# Designing a minibinder for a Pseudonocardiaceae protease inhibitor

The target is a protease inhibitor from Pseudonocardiaceae.

Target sequence: MELKVSDGPTGSVVARTRYLYCDPTGGNHPHGTGACHDLDVAHGNLESLPGAPGKPCPGLYAPVKVTALGDWRGQPVYFNRTYRNQCVLRISTGPVFQF

Starting binder: SLSNMSISDLLREAKRKIAEFEQAREANGGKLSREAIKKHSEPINDLFDALIAKESQMTPEEEAELEAQIASYQRLYFAAQ

Backbone model:
């Protein structure tokens, strides 16, 4: 699974890319074990990620665009979403896009 | 609803809301309470979300204006703390 994080309102700032494999955990993701655990909890549905507990996020608008592309246990994955800031991204997606 | 507004109307409304936020900050000695910041920030953030949802339909000029408004809002948001 290829994961990307891009800053800016259009995602035009340099993207960061990581590759994540699960069962077993592999690739170059800095939080691969936690990311694979959360993907297993969500049954590969990035809309259903458990996220992280946290405080209310600030009203800062510093948009972050994320994508996930590939498969989870043979099922196609495509995910593309913009979050208002890094705080909202972390609360919503946990370790999956923390790179 | 915001999803039915044109890009130009959304940009105009966001600019107006940013000006309201700046005027409120100046009227209160440069700082605002957390509640007042939230009251001004929420509608601006909603307008920016609606604009980003239409980004594929924007001209380069409209994209540049959105980026400028986001930068202005960021400076204002931090100044009001």
């Amino acid at each position: 699974m290829e994961l990307k994080v891009s800053d800016g309102p259009t995602g035009s700032v340099v993207a960061r890319t990581r590759y994540l494999y699960c069962d077993p955990t592999g690739g170059n993701h800095p939080h691969g074990t936690g990311a694979c655990h959360d993907l297993d909890v969500a049954h590969g549905n990035l809309e259903s990620l458990p996220g992280a507990p946290g405080k209310p996020c600030p009203g800062l608008y510093a948009p972050v665009k994320v994508t996930a592309l590939g498969d989870w246990r043979g099922q196609p994955v495509y995910f593309n979403r913009t979050y208002r800031n890094q705080c909202v991204l972390r609360i919503s997606t946990g370790p999956v896009f923390q790179f | 609803s915001l999803s039915n507004m044109s890009i130009s109307d959304l940009l105009r409304e966001a600019k107006r809301k940013i000006a309201e936020f700046e005027q409120a900050r100046e009227a209160n000695g440069g700082k605002l309470s957390r509640e007042a910041i939230k009251k001004h920030s929420e509608p601006i953030n909603d307008l920016f979300d609606a604009l980003i949802a239409k980004e594929s339909q924007m001209t380069p000029e409209e994209e540049a204006e959105l980026e400028a408004q986001i930068a202005s809002y960021q400076r204002l948001y931090f100044a009001a703390q």

All structures and outcomes here are computed predictions, and none has been confirmed by experiment.

## 1. E63K and Q74N

Is this mutant expected to keep, gain or lose binding?

Result: It likely gains binding. On binder helix 3, K63 rests against target T10, as the glutamate did. The shorter N74 still touches target L60 and hydrogen-bonds to the Y61 backbone. These similar contacts don't explain the gain. Both changes enter the parent sequence.

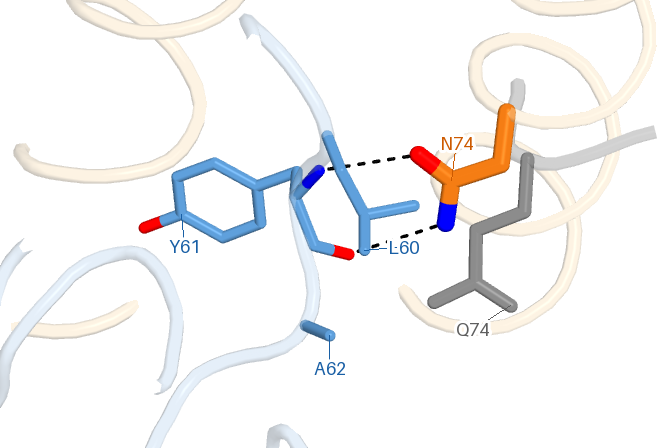
Q74N beside target L60, Y61 and A62, with the old side chain gray, the new one orange and target residues blue. Dashes in these pictures mark polar contacts in a single prediction; the text follows the consensus of the predictions, so the two can differ.

## 2. N45D and F48H

Are these changes predicted to impair binding?

Result: Yes, severely, and no reliable complex emerges. On the parent's helix 2, N45 hydrogen-bonds to the backbone of target G59, and both N45 and F48 lie against Y61. Aspartate cannot donate that bond, and histidine is a more polar neighbour for the ring, so either could be responsible.

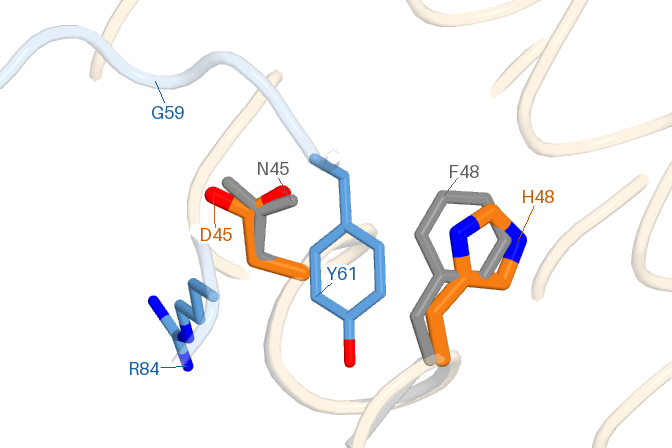
N45D and F48H laid onto the parent's pose, near target G59, Y61 and R84.

## 3. N45M and I52V

Is this pair favourable for predicted binding?

Result: Yes, favourable. M45 gives up the hydrogen bond but lies along target G59, Y61 and R84. The smaller V52, also on helix 2, keeps target P9 and trades T82 for Y61. A better nonpolar fit around Y61 may explain the gain. Both changes are carried forward.

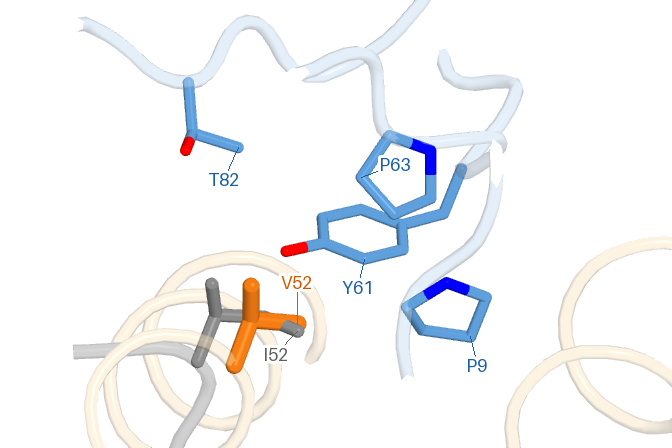
I52V among target P9, Y61, P63 and T82.

## 4. D49F, K63L and E67S

Should we expect these changes to leave binding intact or alter it?

Result: Alter it, much for the worse, with no dependable pose. The parent's D49, on helix 2, hydrogen-bonds to target Y61 and forms a salt bridge with R84, which phenylalanine cannot make. K63 and E67 both contact target T10, so the loss may have several sources.

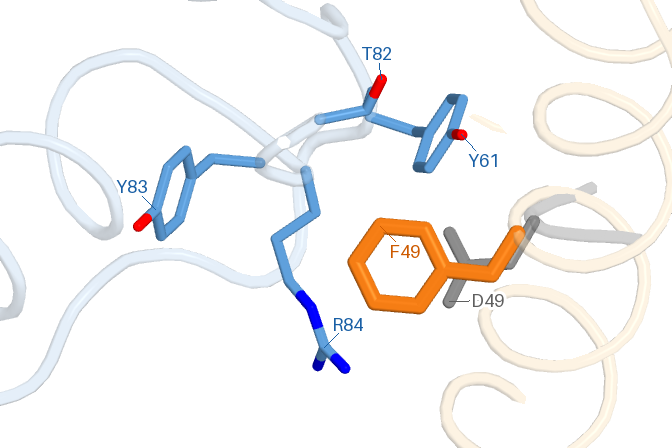
D49F near target Y61, T82, Y83 and R84.

## 5. E55R and Y77F

Are these changes tolerated without loss of predicted affinity?

Result: No, predicted affinity falls. On helix 2, R55 still touches target T10 but brings positive charge close to target K65. On helix 3, F77 lacks the hydroxyl that bonded to the target's G59 backbone, and loses contact with P58. Both effects plausibly hurt.

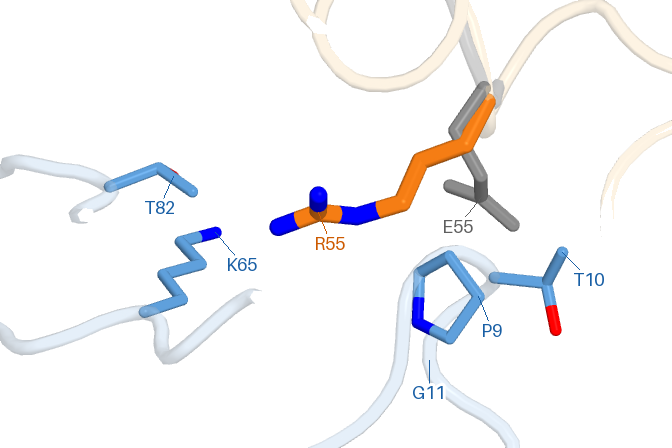
E55R near target P9, T10, G11, K65 and T82.

## 6. V52A, N74S and Y77R

Is this mutant expected to keep, gain or lose binding?

Result: It likely loses a great deal, and its placement is uncertain. Alanine offers target P9 and Y61 less surface than V52 did. Serine and arginine may be poor substitutes for N74 and Y77, which hydrogen-bond to the backbone of the target's G59–Y61 loop.

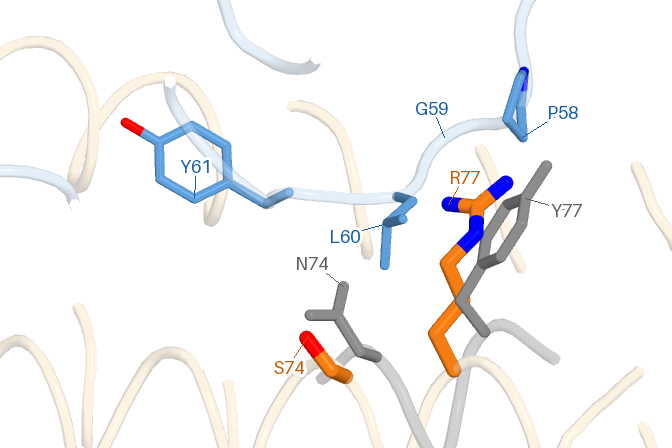
Y77R and N74S beside target P58, G59, L60 and Y61.

## 7. E42Q, E55Y and I70Y

Are these changes predicted to impair binding?

Result: Yes, greatly. Neutral Q42, on helix 2, loses the salt bridge to target R84. Y55 gains a hydrogen bond to the target's P9 backbone, while Y70, on helix 3, keeps Y61 but leaves P9 for P63. Binder K63 loses its contact with T10 and E67 its bond there, perhaps because the larger rings crowd this loop.

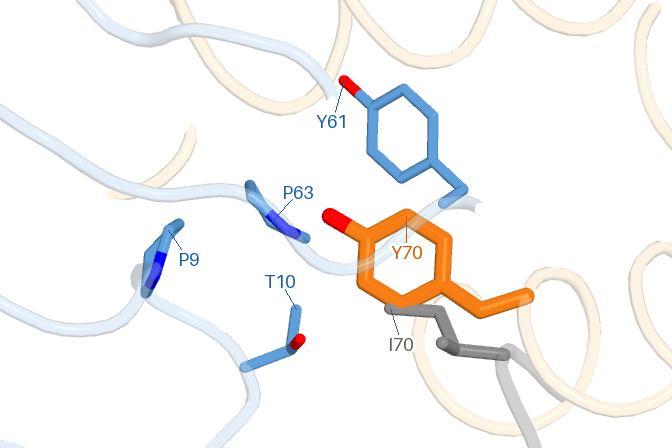
I70Y among target P9, T10, Y61 and P63.

## 8. F48I, I70R and Y73V

Is this combination favourable for predicted binding?

Result: No, strongly unfavourable, and the binder finds no convincing pose. All three original side chains press against target Y61, and Y73, on helix 3, also hydrogen-bonds to the G59 backbone. Removing aromatic rings and adding a charge probably disrupts this nonpolar cluster.

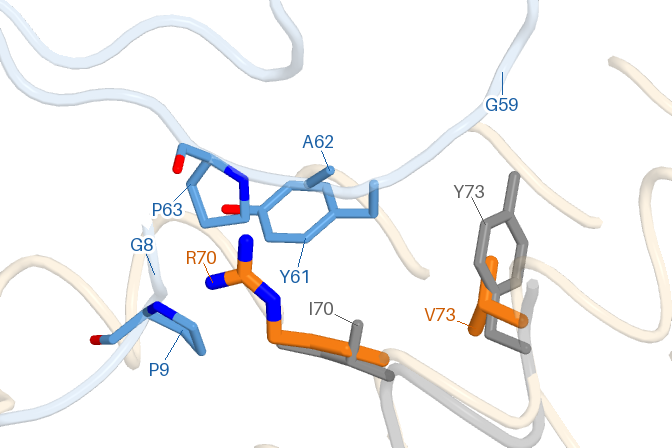
I70R and Y73V superimposed on the parent's pose, near target G8, P9, G59, Y61, A62 and P63.

## 9. M45E and D49W

Should we expect this pair to leave binding intact or alter it?

Result: Alter it, far for the worse. E45 gains a salt bridge to target R84, and W49 spreads over Y61, P63, T82 and R84. However, D49's hydrogen bonds to Y61 vanish, as do the salt bridges from binder positions 42, 46 and 49. Extra bulk seems a poor trade for that polar network.

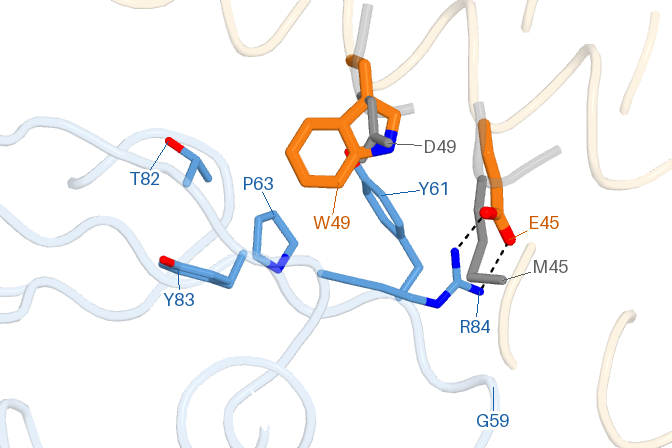
D49W and M45E beside target G59, Y61, P63, T82, Y83 and R84.

## 10. F48Y, D49S and Y77W

Are these changes tolerated without loss of predicted affinity?

Result: No, predicted affinity drops. Y48 still leans on target Y61, though without F48's backbone hydrogen bond. S49 keeps its bonds to Y61 but loses the R84 salt bridge. W77 covers target P58, G59 and L60 without bonding to G59. The missing polar contacts may account for the drop.

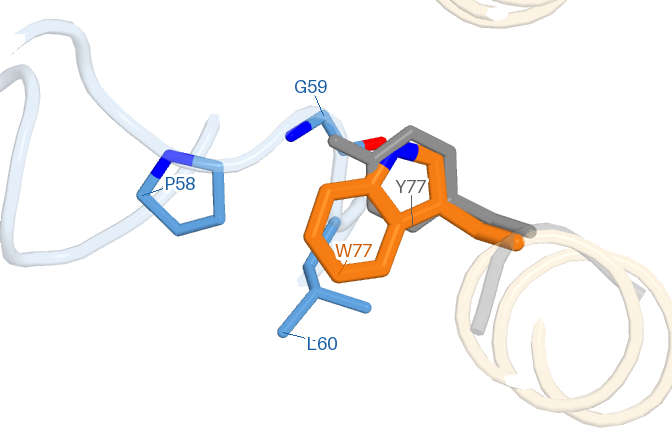
Y77W against target P58, G59 and L60.

## 11. P43I, D46N and E55A

Is this mutant expected to keep, gain or lose binding?

Result: It likely gains binding. N46 replaces a salt bridge to target R84 with a hydrogen bond, and A55 still touches T10. Position 43 has no lasting target contact either way, though removing proline may steady helix 2, where all three sit. The changes join the parent sequence together, their individual effects unknown.

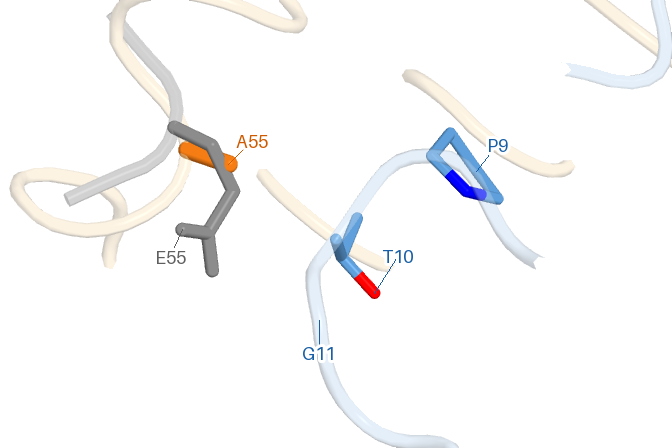
E55A beside target P9, T10 and G11.

## 12. F48M, I70L and N74M

Are these changes predicted to impair binding?

Result: Yes, badly, leaving no trustworthy pose. Methionine cannot reproduce N74's amide bond to the target's Y61 backbone. The other changes stay nonpolar but reshape the surface that F48 and I70 present to Y61, so shape may matter too.

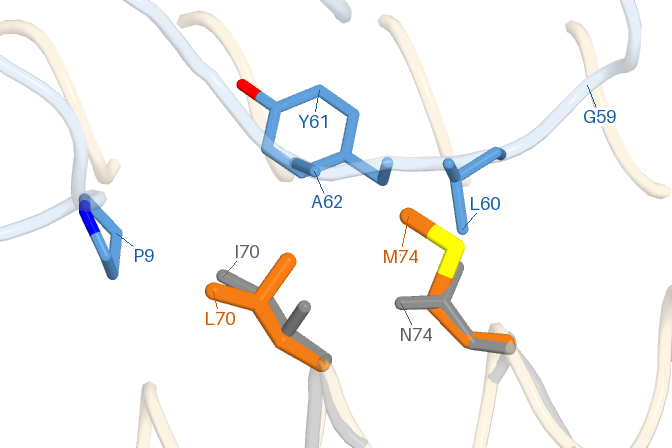
N74M and I70L laid onto the parent's pose, near target P9, G59, L60, Y61 and A62.

## 13. E42R and V52F

Is this pair favourable for predicted binding?

Result: No, very unfavourable. R42 loses the salt bridge to target R84, whose charge it now shares. F52 leaves target P9 and Y61 for T10, P63 and T82, and binder I70 also loses P9. The ring may be too large for valine's place.

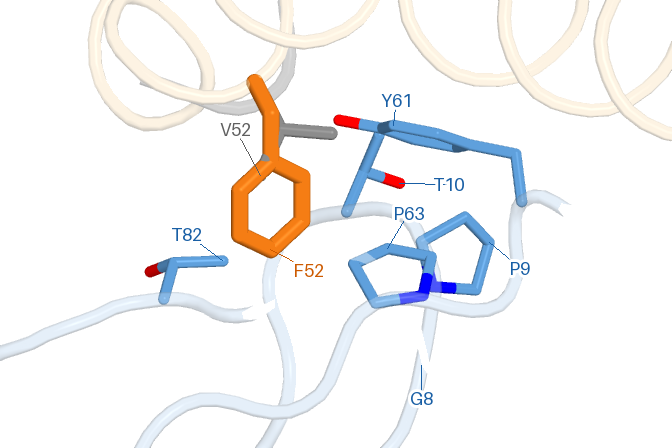
V52F among target G8, P9, T10, Y61, P63 and T82.

## 14. M45H, N46D and N74Q

Should we expect these changes to leave binding intact or alter it?

Result: Alter it, much for the worse. H45 hydrogen-bonds to target R84 but leaves G59, D46 restores a salt bridge to R84, and Q74 keeps the Y61 backbone bond. Elsewhere, binder E42 loses its salt bridge and Y73 its bond to G59. The longer glutamine may nudge the target's loop out of position.

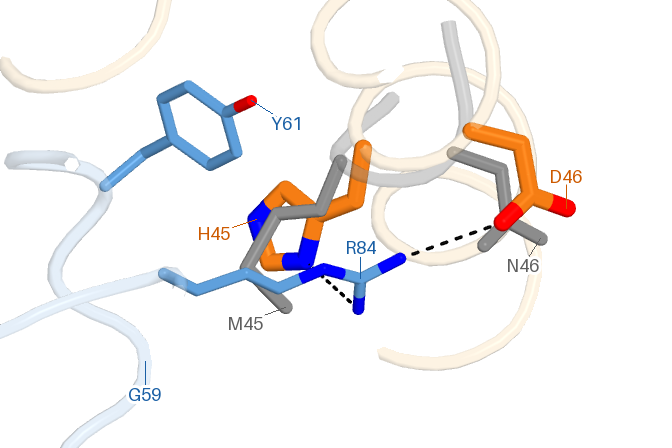
M45H and N46D near target G59, Y61 and R84.

## 15. E67M and Y77S

Are these changes tolerated without loss of predicted affinity?

Result: No, predicted affinity declines. M67, on helix 3, touches target T10 without glutamate's hydrogen bond. Little S77 only grazes target G59, giving up tyrosine's bond there and its contact with P58. Binder F78 also loses target L60, suggesting a looser grip on this loop.

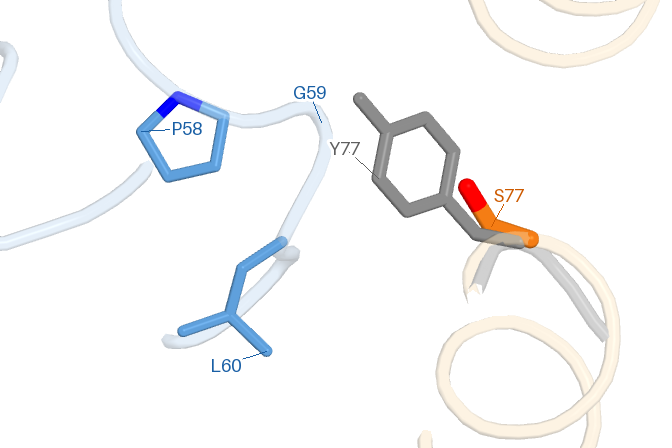
Y77S near target P58, G59 and L60.

## 16. E35A and M45H

Is this mutant expected to keep, gain or lose binding?

Result: It likely binds about as well, and the parent stays. Position 35, on helix 2, makes no steady contact before or after. H45 keeps methionine's contacts with target G59, Y61 and R84, and adds hydrogen bonds to G59 and R84. This suggests that M45H alone does not explain mutant 14's loss.

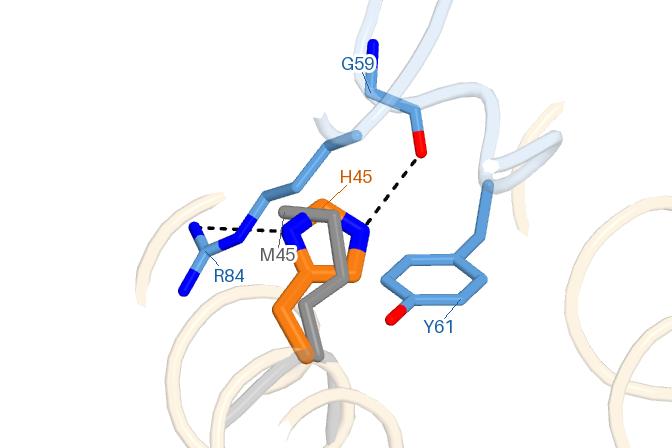
M45H beside target G59, Y61 and R84.

## What this target wants

The best design is mutant 11, carrying P43I, N45M, D46N, I52V, E55A, E63K and Q74N. Its interface is confidently modelled, and its predicted binding is far better than the starting binder's.

Final sequence: SLSNMSISDLLREAKRKIAEFEQAREANGGKLSREAIKKHSEIIMNLFDALVAKASQMTPEEKAELEAQIASYNRLYFAAQ

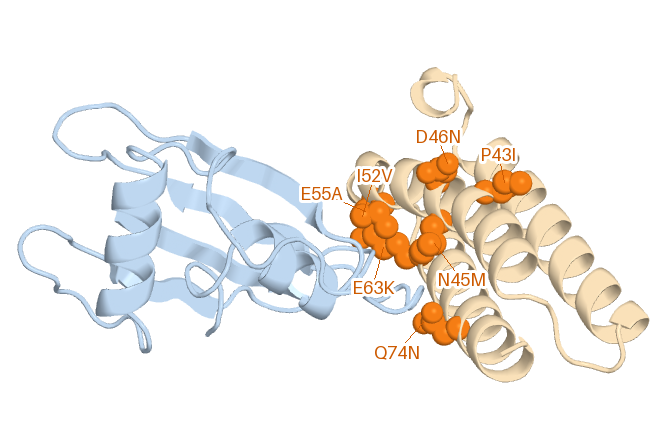
The final complex, with the target pale blue, the binder pale orange and side chains that differ from the start as orange spheres.

Since changes came in groups, preferences at single positions are inferences. The predictions favor surrounding target Y61 with binder F48, I70, Y73 and a compact V52, with methionine or histidine at 45. They also favor hydrogen bonds to the backbone of the target's G59–Y61 loop from Y73, N74 and Y77, with F78 against L60. Every mutant replacing Y77 fares worse.

Facing target R84, the predictions favor acidic E42 and D49, while neutral N46 suffices. Near target T10, they favor a small A55, along with K63 and a hydrogen-bonding E67.

They disfavor large rings at binder positions 49, 52 and 70, positive charge near target R84 or K65, and giving up the hydrogen bonds from binder positions 73, 74 and 77.